Varying an antibody Fv against a Litoreibacter aminotransferase

The antibody covers an acidic loop and parts of the neighboring helices on a class V aminotransferase from Litoreibacter. The target sequence used here may be a single domain of that protein.

Target: MITPTKMTADISICAQPSARDVGLIHTLGFKSILCNRPDGEAIDQSLYEEMRQAAAYSGLKAAYLPIGQDGPTEADVEKLAELVRTLPRPILAYCETGDRCERLINAMMASEV

Starting antibody: VH: QVQLQESGPGLVKPSETLSLTCTVSGFSMSNTGLHWVRQAPGKGLEWLGVIYGTGVTHYNTPFTSRLTISVDTSKNQFSLKLSSVTAADTAVYYCARQFFGGLDHWGQGTLVTVSS VL: EIVLTQSPDFQSVTPKEKVTITCRASQSVDDYLHWYQQKPDQSPKLLIKHATELQSGIPSRFSGSGSGTDFTLTINSLEAEDAATYYCQQTYGKTFTFGQGTKLEIK

Modelled complex:
Amino acid sequence: MITPTKMTADISICAQPSARDVGLIHTLGFKSILCNRPDGEAIDQSLYEEMRQAAAYSGLKAAYLPIGQDGPTEADVEKLAELVRTLPRPILAYCETGDRCERLINAMMASEV
Amino acid sequence: QVQLQESGPGLVKPSETLSLTCTVSGFSMSNTGLHWVRQAPGKGLEWLGVIYGTGVTHYNTPFTSRLTISVDTSKNQFSLKLSSVTAADTAVYYCARQFFGGLDHWGQGTLVTVSS
Amino acid sequence: EIVLTQSPDFQSVTPKEKVTITCRASQSVDDYLHWYQQKPDQSPKLLIKHATELQSGIPSRFSGSGSGTDFTLTINSLEAEDAATYYCQQTYGKTFTFGQGTKLEIK
């Protein structure tokens, strides 16, 4: 079950979905997924490339911006800002629990003037 | 074509380190999980561990103190080192690729005998 | 650790017959259960992923069913080339584990 939490008008966050959940993500109305979870944190985790291929099959865009436990960095925030400008909206971002996604998005919002 | 091929010494002395290399082609190592699995003669399959493109590893519990898996992307290789081997480590060793849940491609396997 | 127990350990089978192999998990693995075929002196080959999904290139006489703790591999109309050992594998837990194997031989 995917339980998105809305962060902005265009970005929601969630815990890690499976590549098999991408059809449901499409049905929920999202146009893009943003993976903030580095591959290999858990052995049952869908890999980014699996998510990317599943997204392509369902007509969604996918992007990879992995955030480690020490992040986000200033560079990560800049990359997020560019992705939000260019990815089809609305966007579903995910990591393990959503917490790193939330920190990243909050950092972007704080840096906007 | 996705291919994996194990290589290394077929004979290792007890208490020494077993060292194997898997050479891959036809896919990006950074996009998959890279696994080692072994099979003792006449026995079933035993999962040893995995490495991902991030360098993160997970090892089966009995092997956490003896097993190291590493990757060399410049050579399209990943490797296994198993320290302090005994006769119980005699097995055919396979490398395999994880993609979409299963181990979808396997090397042909290499027999390693721990003796004398 | 999640233990997978296969049944039977061994079965002698006649071509054209339906064969059923079971795999029981010690705790729920949802549908994170995969099936492999291993012929003598060969590497394992992935047959079924996520309990029911036939791997590309595998003949349609193979099918899988189940979820949670009880899983079945079915071979409809066995062929002589299907003589092999079959393993289930779970990828739900913190480590991967395999069943002990089921060996099929042709009468």
């Amino acid at each position: 079950m995917i339980t998105p939490t809305k962060m902005t008008a265009d970005i929601s966050i969630c815990a890690q979905p499976s590549a098999r959940d991408v059809g449901l993500i499409h049905t929920l109305g999202f146009k893009s997924i943003l993976c903030n979870r580095p591959d290999g944190e858990a052995i049952d985790q869908s890999l980014y490339e699996e998510m990317r291929q599943a997204a392509a099959y369902s007509g969604l865009k996918a992007a990879y911006l992995p955030i480690g436990q020490d992040g986000p960095t200033e560079a990560d925030v800049e990359k997020l800002a560019e992705l939000v400008r260019t990815l089809p909206r609305p966007i579903l971002a995910y990591c393990e629990t959503g917490d790193r996604c939330e920190r990243l998005i909050n950092a972007m919002m704080a840096s906007e003037v | 074509q996705v291919q994996l091929q194990e290589s290394g010494p077929g004979l290792v002395k007890p208490s020494e380190t077993l060292s194997l290399t898997c050479t891959v082609s036809g896919f990006s190592m950074s996009n998959t999980g890279l696994h080692w699995v072994r099979q003792a003669p006449g026995k079933g399959l035993e999962w040893l561990g995995v490495i991902y493109g991030t360098g993160v590893t997970h090892y089966n519990t009995p092997f956490t103190s003896r097993l190291t898996i590493s990757v060399d992307t410049s050579k399209n290789q990943f490797s296994l080192k198993l320290s302090s081997v005994t006769a119980a480590d005699t097995a055919v060793y396979y490398c395999a690729r994880q993609f979409f849940g299963g181990l979808d491609h396997w090397g042909q396997g290499t027999l390693v005998t721990v003796s004398s | 650790e999640i233990v997978l127990t296969q049944s039977p350990d061994f079965q002698s089978v006649t071509p054209k017959e339906k064969v059923t192999i079971t795999c029981r998990a010690s705790q729920s693995v949802d549908d994170y259960l995969h099936w492999y075929q291993q012929k003598p002196d060969q590497s394992p080959k992935l047959l079924i992923k996520h309990a029911t999904e036939l791997q590309s290139g595998i003949p349609s006489r193979f099918s899988g069913s189940g979820s949670g703790t009880d899983f079945t591999l079915t071979i409809n109309s066995l062929e002589a080339e299907d003589a092999a050992t079959y393993y289930c594998q779970q990828t739900y837990g913190k480590t991967f584990t395999f069943g002990q194997g089921t060996k099929l031989e042709i009468k």

Antibody residues are marked HC for the heavy chain or LC for the light chain, and unmarked residues belong to the target. Numbering is sequential along each chain. All structures are predictions, and all outcomes come from scoring their interfaces, not from measurement.

The target loop runs from Pro38 to Leu47. At the start, its Ile43 rests against HC Trp47, HC Val50, HC His58 and LC Phe96, while CDR-H2 lies along Pro38, Asp39 and Gly40. CDR-H3 meets the helical residues Glu49, Glu50 and Gln53, and LC Asp31 forms a salt bridge with Arg20. Each candidate is made from the running best and compared with it, beginning with the starting antibody.

1. HC Phe100Tyr/LC Phe96Tyr is far inferior by the score. Each mutation adds a hydroxyl to a ring. HC Tyr100 in CDR-H3 keeps the contacts with Glu50 and Gln53 and adds hydrogen bonds to the backbone of Glu50 and Ala54, while LC Tyr96 in CDR-L3 stays against Ile43. However, HC Phe99 loses Glu49. New hydrogen bonds may fail to repay the cost of taking polar groups out of water.

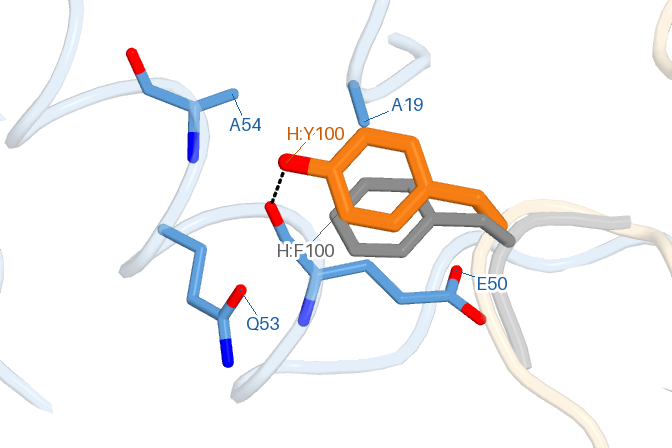
HC Phe100Tyr is shown near Glu50, Gln53 and Ala54, with the old side chain gray, the new one orange and target residues blue. The close-ups each come from a single predicted structure, whose polar contacts are dashed; the text counts only contacts that most of the models share.

2. The calculation strongly disfavors HC Thr54Leu/HC Phe100Asn. The candidate cannot be placed reliably on the target, so only the old contacts offer clues. HC Thr54 in CDR-H2 hydrogen-bonds to the Asp39 backbone, which a leucine side chain cannot do. Asparagine also offers Glu50 and Gln53 much less surface than the HC Phe100 ring. Either loss could matter.

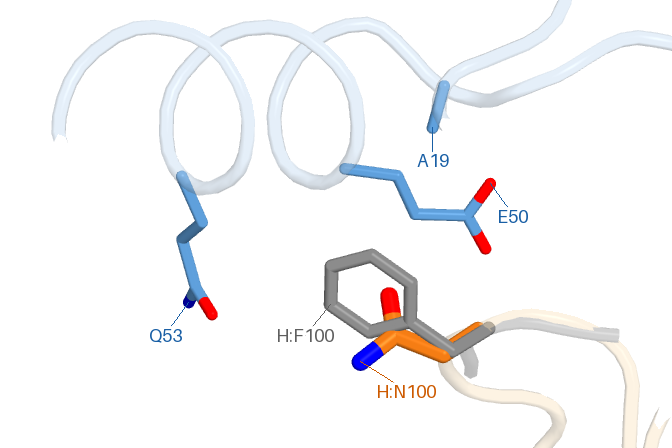
HC Phe100Asn is laid onto the earlier pose beside Ala19, Glu50 and Gln53.

3. HC Tyr52Leu/HC Val56Ile scores far below the running best. Both original CDR-H2 residues lie against Gly40, and the tyrosine also reaches Leu47. The new contacts are unknown because the predicted placement is uncertain. Glycine leaves its backbone exposed, and a flat ring plausibly covers it better than a branched leucine does.

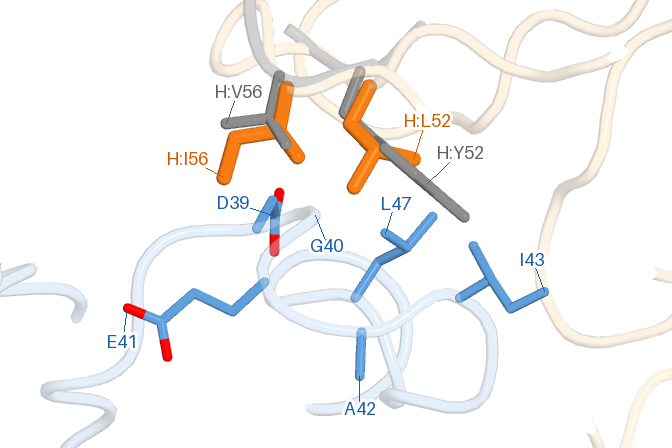
HC Tyr52Leu/HC Val56Ile is overlaid on the earlier pose near Gly40, Ile43 and Leu47.

4. HC Val56Ser/HC Phe99His/HC Phe100Arg is heavily disfavored. No dependable complex emerges. The mutations shrink the side chain over Gly40 and put polar groups in place of both CDR-H3 phenyl rings. Arginine might seem a natural partner for Glu49 and Glu50, but glutamates also have hydrocarbon stems, and nonpolar contact with these may matter more than matching their charge.

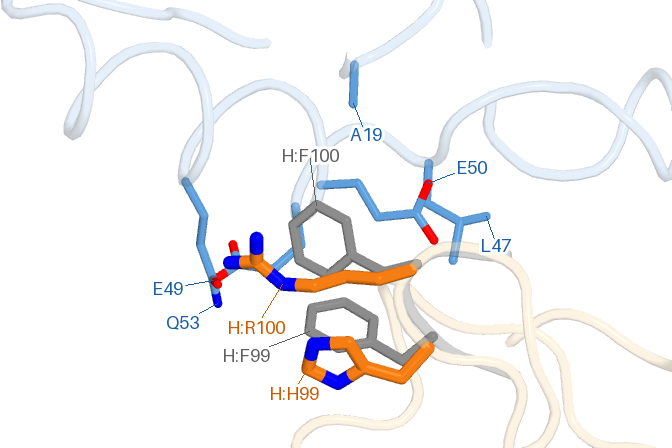
HC Phe99His/HC Phe100Arg is superimposed on the earlier pose by Glu49, Glu50 and Gln53.

5. By the score, HC Tyr52Asp/HC Gln98Ser is far inferior. Its position on the target is unresolved. Aspartate removes the ring over Gly40 and Leu47 and brings negative charge toward an acidic loop, which probably repels it. HC Gln98 in CDR-H3 only grazes Ile43 and Leu47, although shortening it may also contribute.

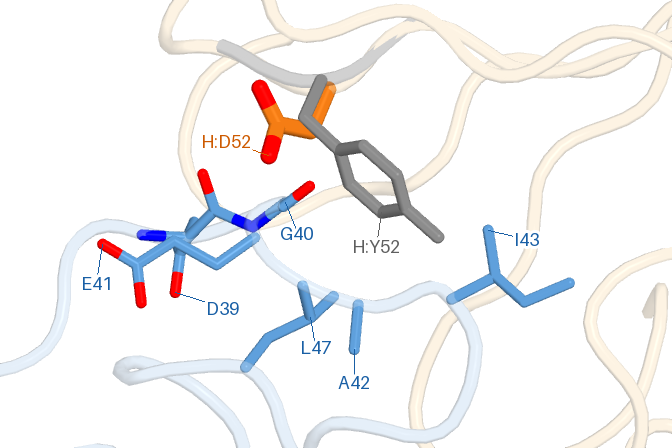
HC Tyr52Asp is set onto the earlier pose near Asp39, Gly40, Glu41 and Leu47.

6. The calculation strongly favors HC Met29Val/HC Thr54Asn, which becomes the running best. HC Asn54 preserves the hydrogen bond to the Asp39 backbone but gives up threonine's packing against Pro38 and Asp39. HC position 29 in CDR-H1 has no consistent target contact with either side chain. The contacts do not explain the gain, and neither mutation can be credited alone.

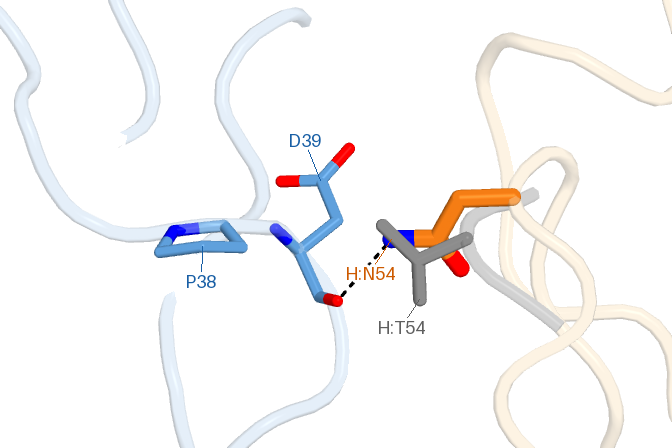
HC Thr54Asn appears beside Pro38 and Asp39.

7. HC His58Ala/LC Gly93Asp is far inferior to the new running best. The modelled complex is too uncertain to interpret. HC His58 in CDR-H2 both hydrogen-bonds to the Gly40 backbone and presses against Ile43, and alanine is unlikely to do either. In CDR-L3, aspartate adds bulk and negative charge where glycine skims Ile43, probably another poor match for this loop.

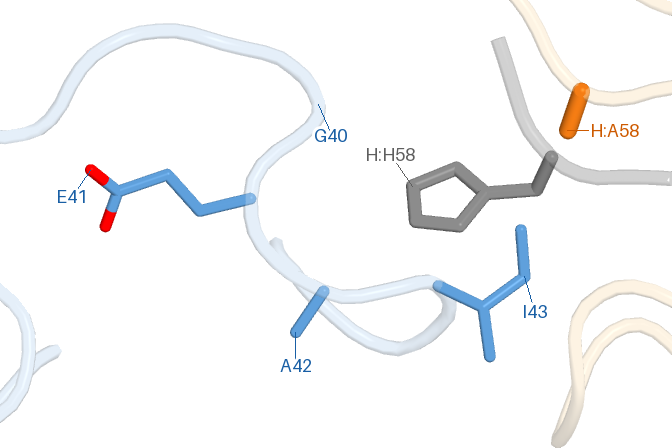
HC His58Ala is drawn with the target loop from Gly40 to Ile43.

8. HC Phe99Val/HC Phe100Met is strongly disfavored by the calculation. In the running best, these rings together cover Ala19, Glu49, Glu50 and Gln53, whereas the candidate has no trustworthy placement. Both replacements are nonpolar, which suggests that hydrophobicity is not enough and that at least one position needs the size and shape of phenylalanine.

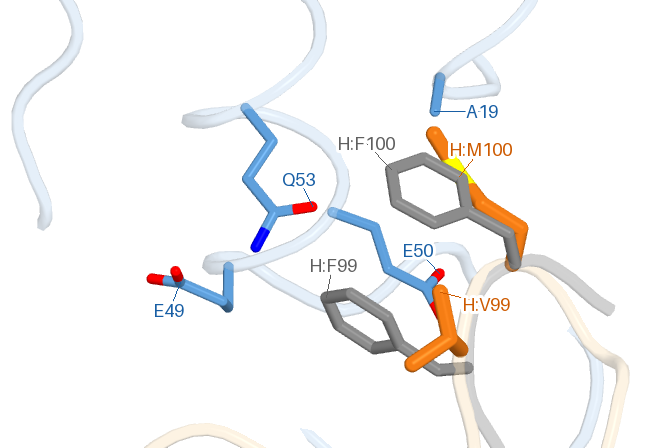
HC Phe99Val/HC Phe100Met is shown with Ala19, Glu49, Glu50 and Gln53.

9. LC Tyr32Arg/LC Phe96Ala is superior by the score, and both mutations are carried forward. In CDR-L1, tyrosine only brushes Arg20 and Asp44, while arginine lies against Asp44 and forms a salt bridge with it. LC Ala96 keeps little of the ring's contact with Ile43. However, LC Thr91 now meets Ile43 and bonds backbone to backbone with Asp44, and HC Gln98 hydrogen-bonds to the Ile43 backbone. The smaller residue may let the loop settle closer, though the two effects are not separated.

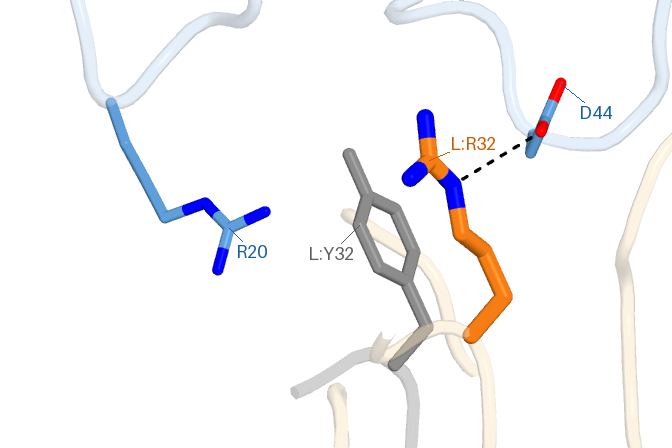
LC Tyr32Arg appears with Arg20 and Asp44.

10. The score puts HC Tyr52Arg/LC Thr95Ser far below the running best. HC Arg52 retains contact with Gly40 and Leu47 and adds hydrogen bonds to the backbone of Ala42 and Ile43. LC position 95 in CDR-L3 stays at the fringe of Ile43, and LC Ala96 gains contact there, but HC Phe100 loses Gln53. Extra bonds to the loop may come at the expense of fit on the helix.

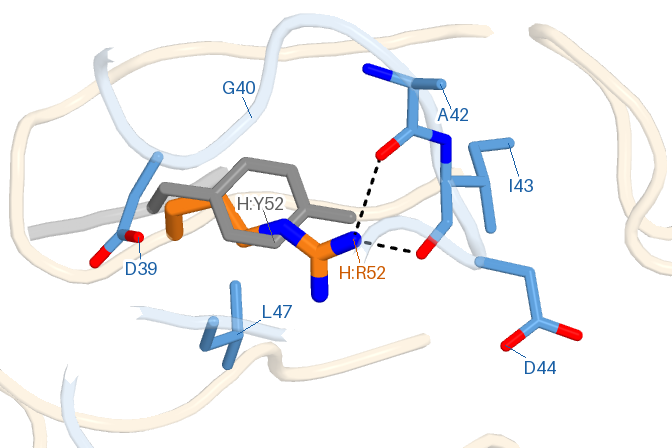
HC Tyr52Arg is shown among Gly40, Ala42, Ile43 and Leu47.

11. HC Gly33Pro/LC Gly93Ala is heavily disfavored. Proline in CDR-H1 makes fuller contact with Leu47, but LC Ala93 lacks the backbone hydrogen bond that glycine now makes with Ile43, and HC Phe100 loses Gln53. Glycine allows backbone angles that strain other residues, so either mutation could distort its CDR.

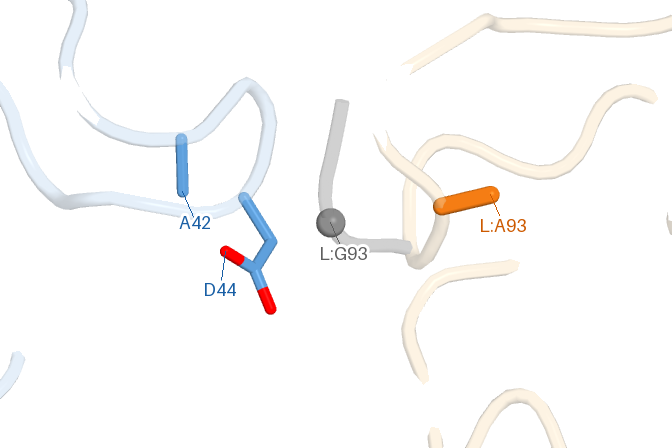
LC Gly93Ala is drawn near Ala42 and Asp44.

12. HC Ser30Thr/HC Tyr52Arg is far inferior by the score. Threonine in CDR-H1 loses serine's faint contact with Asp39, and arginine again bonds to the backbone of Ala42 and Ile43. HC Phe99 loses Glu49 and Gln53, and the salt bridge from LC Arg32 to Asp44 breaks. Having fared badly with two different partner mutations, HC Arg52 is the likely cause.

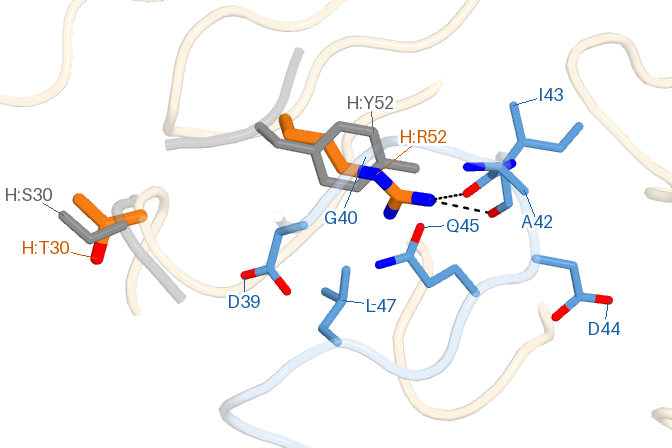
HC Ser30Thr/HC Tyr52Arg appears with Asp39, Gly40, Ala42, Ile43 and Leu47.

13. The calculation disfavors HC Gln98Glu/HC Phe99Lys by a wide margin. HC Glu98 loses the hydrogen bond to the Ile43 backbone, plausibly because a carboxylate cannot donate one as an amide can. HC Lys99 merely grazes Glu50, where the ring covers Glu49, Glu50 and Gln53. HC Phe100 also loses Gln53, and LC Thr91 loses its bond to Asp44.

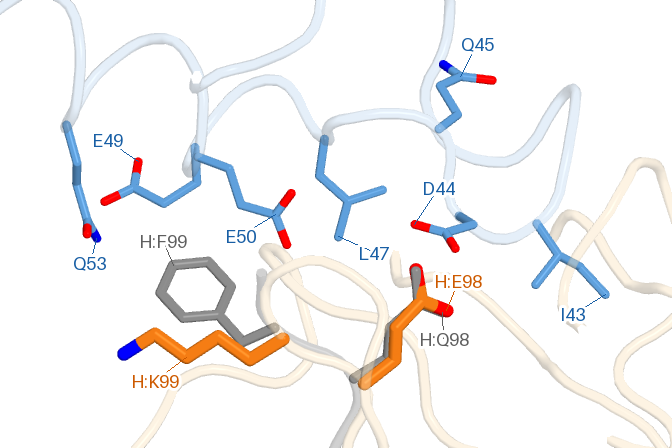
HC Gln98Glu/HC Phe99Lys is shown near Ile43, Asp44, Glu49, Glu50 and Gln53.

14. HC Asn31Gly/HC Tyr52Gln/HC Asn54Lys is inferior by the score. Glycine in CDR-H1 gives up most of the contact with Glu49, glutamine trades Gly40 and Leu47 for packing and a hydrogen bond at Ile43, and lysine loses the bond to Asp39. LC His34, LC His50 and LC Thr91 gain hydrogen bonds to Asp44, but the LC Arg32 salt bridge disappears, HC Trp47 loses Ile43 and HC Phe100 loses Gln53. The new polar contacts apparently do not cover these losses.

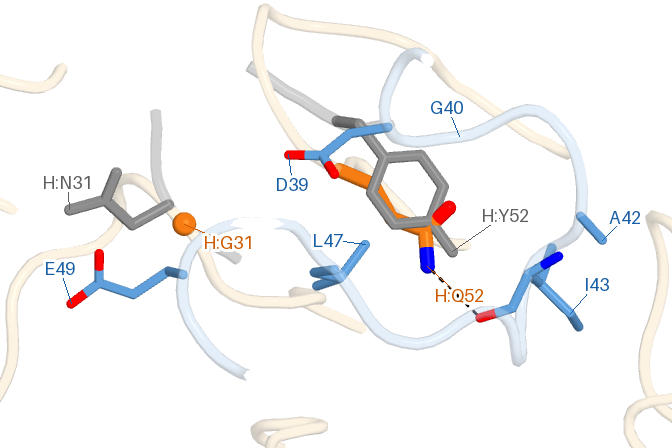
HC Asn31Gly/HC Tyr52Gln is drawn with Gly40, Ile43, Leu47 and Glu49.

15. HC Asn31Leu/LC Tyr92Asn/LC Lys94Phe scores about level with the running best and is not kept. Leucine meets Glu49 as asparagine does. In CDR-L3, LC Phe94 settles against Glu41 and Ala42, where lysine only skims the loop. LC Asn92 loses a light contact with Asp44, and LC Thr91 loses its backbone bond there. Gains and losses may cancel.

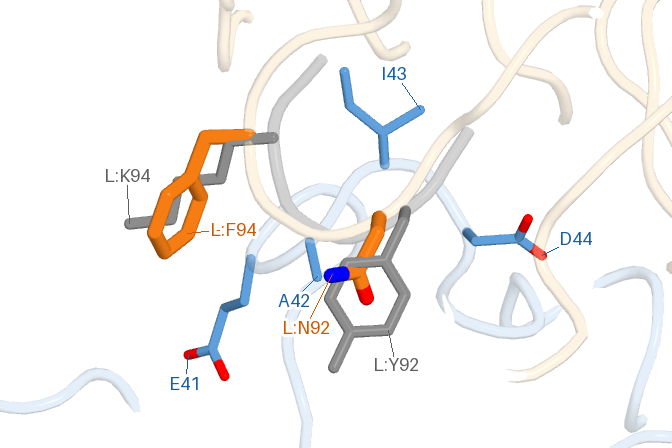
LC Tyr92Asn/LC Lys94Phe appears along the loop from Glu41 to Asp44.

16. LC Thr91Ser/LC Thr95Ser leaves the score essentially unchanged, so the running best stands. Each mutation removes a methyl group from CDR-L3. LC Ser91 stops packing against Ile43 but keeps the backbone bond with Asp44, and LC position 95 remains peripheral. Those methyl groups seem to contribute little.

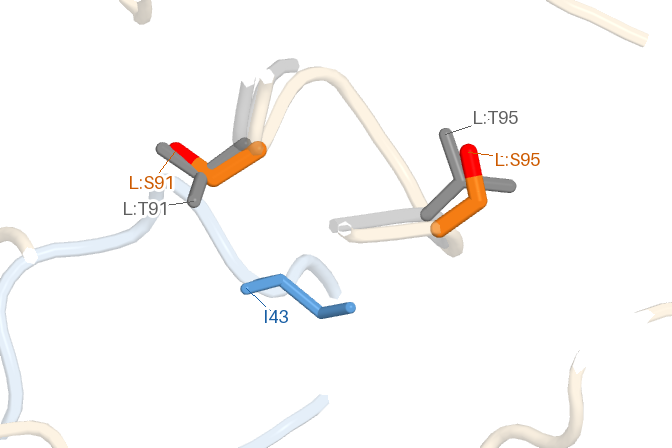
LC Thr91Ser/LC Thr95Ser is shown beside Ile43.

17. HC Leu34Asn/HC Val56Lys/LC Arg32Tyr is favored by the calculation and becomes the running best. HC position 34 in CDR-H1 has no consistent target contact before or after. HC Lys56 covers Gly40 as valine does, and its charge may suit the acidic surroundings. The restored LC Tyr32 rests against Asp44 without a salt bridge, so that bridge appears dispensable here. The contacts do not reveal which mutation brings the gain.

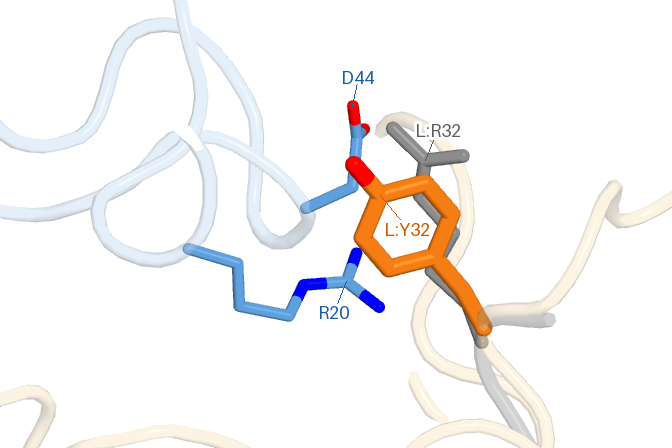
LC Arg32Tyr is drawn with Arg20 and Asp44.

Candidate 17 is the best overall. It is far superior to the start by the score, and its interface is predicted with confidence. It carries HC Met29Val/HC Leu34Asn/HC Thr54Asn/HC Val56Lys/LC Phe96Ala.

Final antibody: VH: QVQLQESGPGLVKPSETLSLTCTVSGFSVSNTGNHWVRQAPGKGLEWLGVIYGNGKTHYNTPFTSRLTISVDTSKNQFSLKLSSVTAADTAVYYCARQFFGGLDHWGQGTLVTVSS VL: EIVLTQSPDFQSVTPKEKVTITCRASQSVDDYLHWYQQKPDQSPKLLIKHATELQSGIPSRFSGSGSGTDFTLTINSLEAEDAATYYCQQTYGKTATFGQGTKLEIK

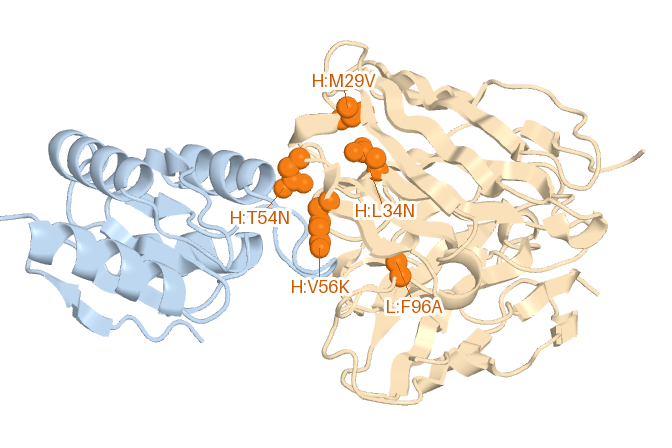
The final complex has the target in pale blue and the antibody in pale orange, with side chains that differ from the start as orange spheres.

The predictions favor a binder that encloses Ile43 and hydrogen-bonds to the backbone around it. HC Trp47, HC Val50, HC His58, LC Thr91 and the small LC Ala96 form the enclosure. Polar side chains at HC Asn54, HC His58 and HC Gln98 meet the backbone of Asp39, Gly40 and Ile43, respectively, while LC Thr91 and LC Gly93 bond through their own backbones.

They also favor rings at HC Tyr52, over Gly40 and Leu47, and at HC Phe99 and HC Phe100, against the helix bearing Glu50. Every candidate that alters one of these is disfavored, although each carries more than one mutation. At the edges, HC Asn31 meets Glu49, HC Lys56 covers Gly40, LC Tyr32 meets Asp44, and the acidic LC Asp31 and LC Glu53 pair with Arg20 alongside LC His50. HC position 31 and LC positions 32, 91, 92, 94 and 95 tolerate some variation.

For predicted affinity, the changes to avoid are trading those rings for charged or smaller side chains, adding acidic residues beside the acidic loop, and replacing HC Gly33 and LC Gly93 together. Extra hydrogen bonds are not enough when packing elsewhere is lost.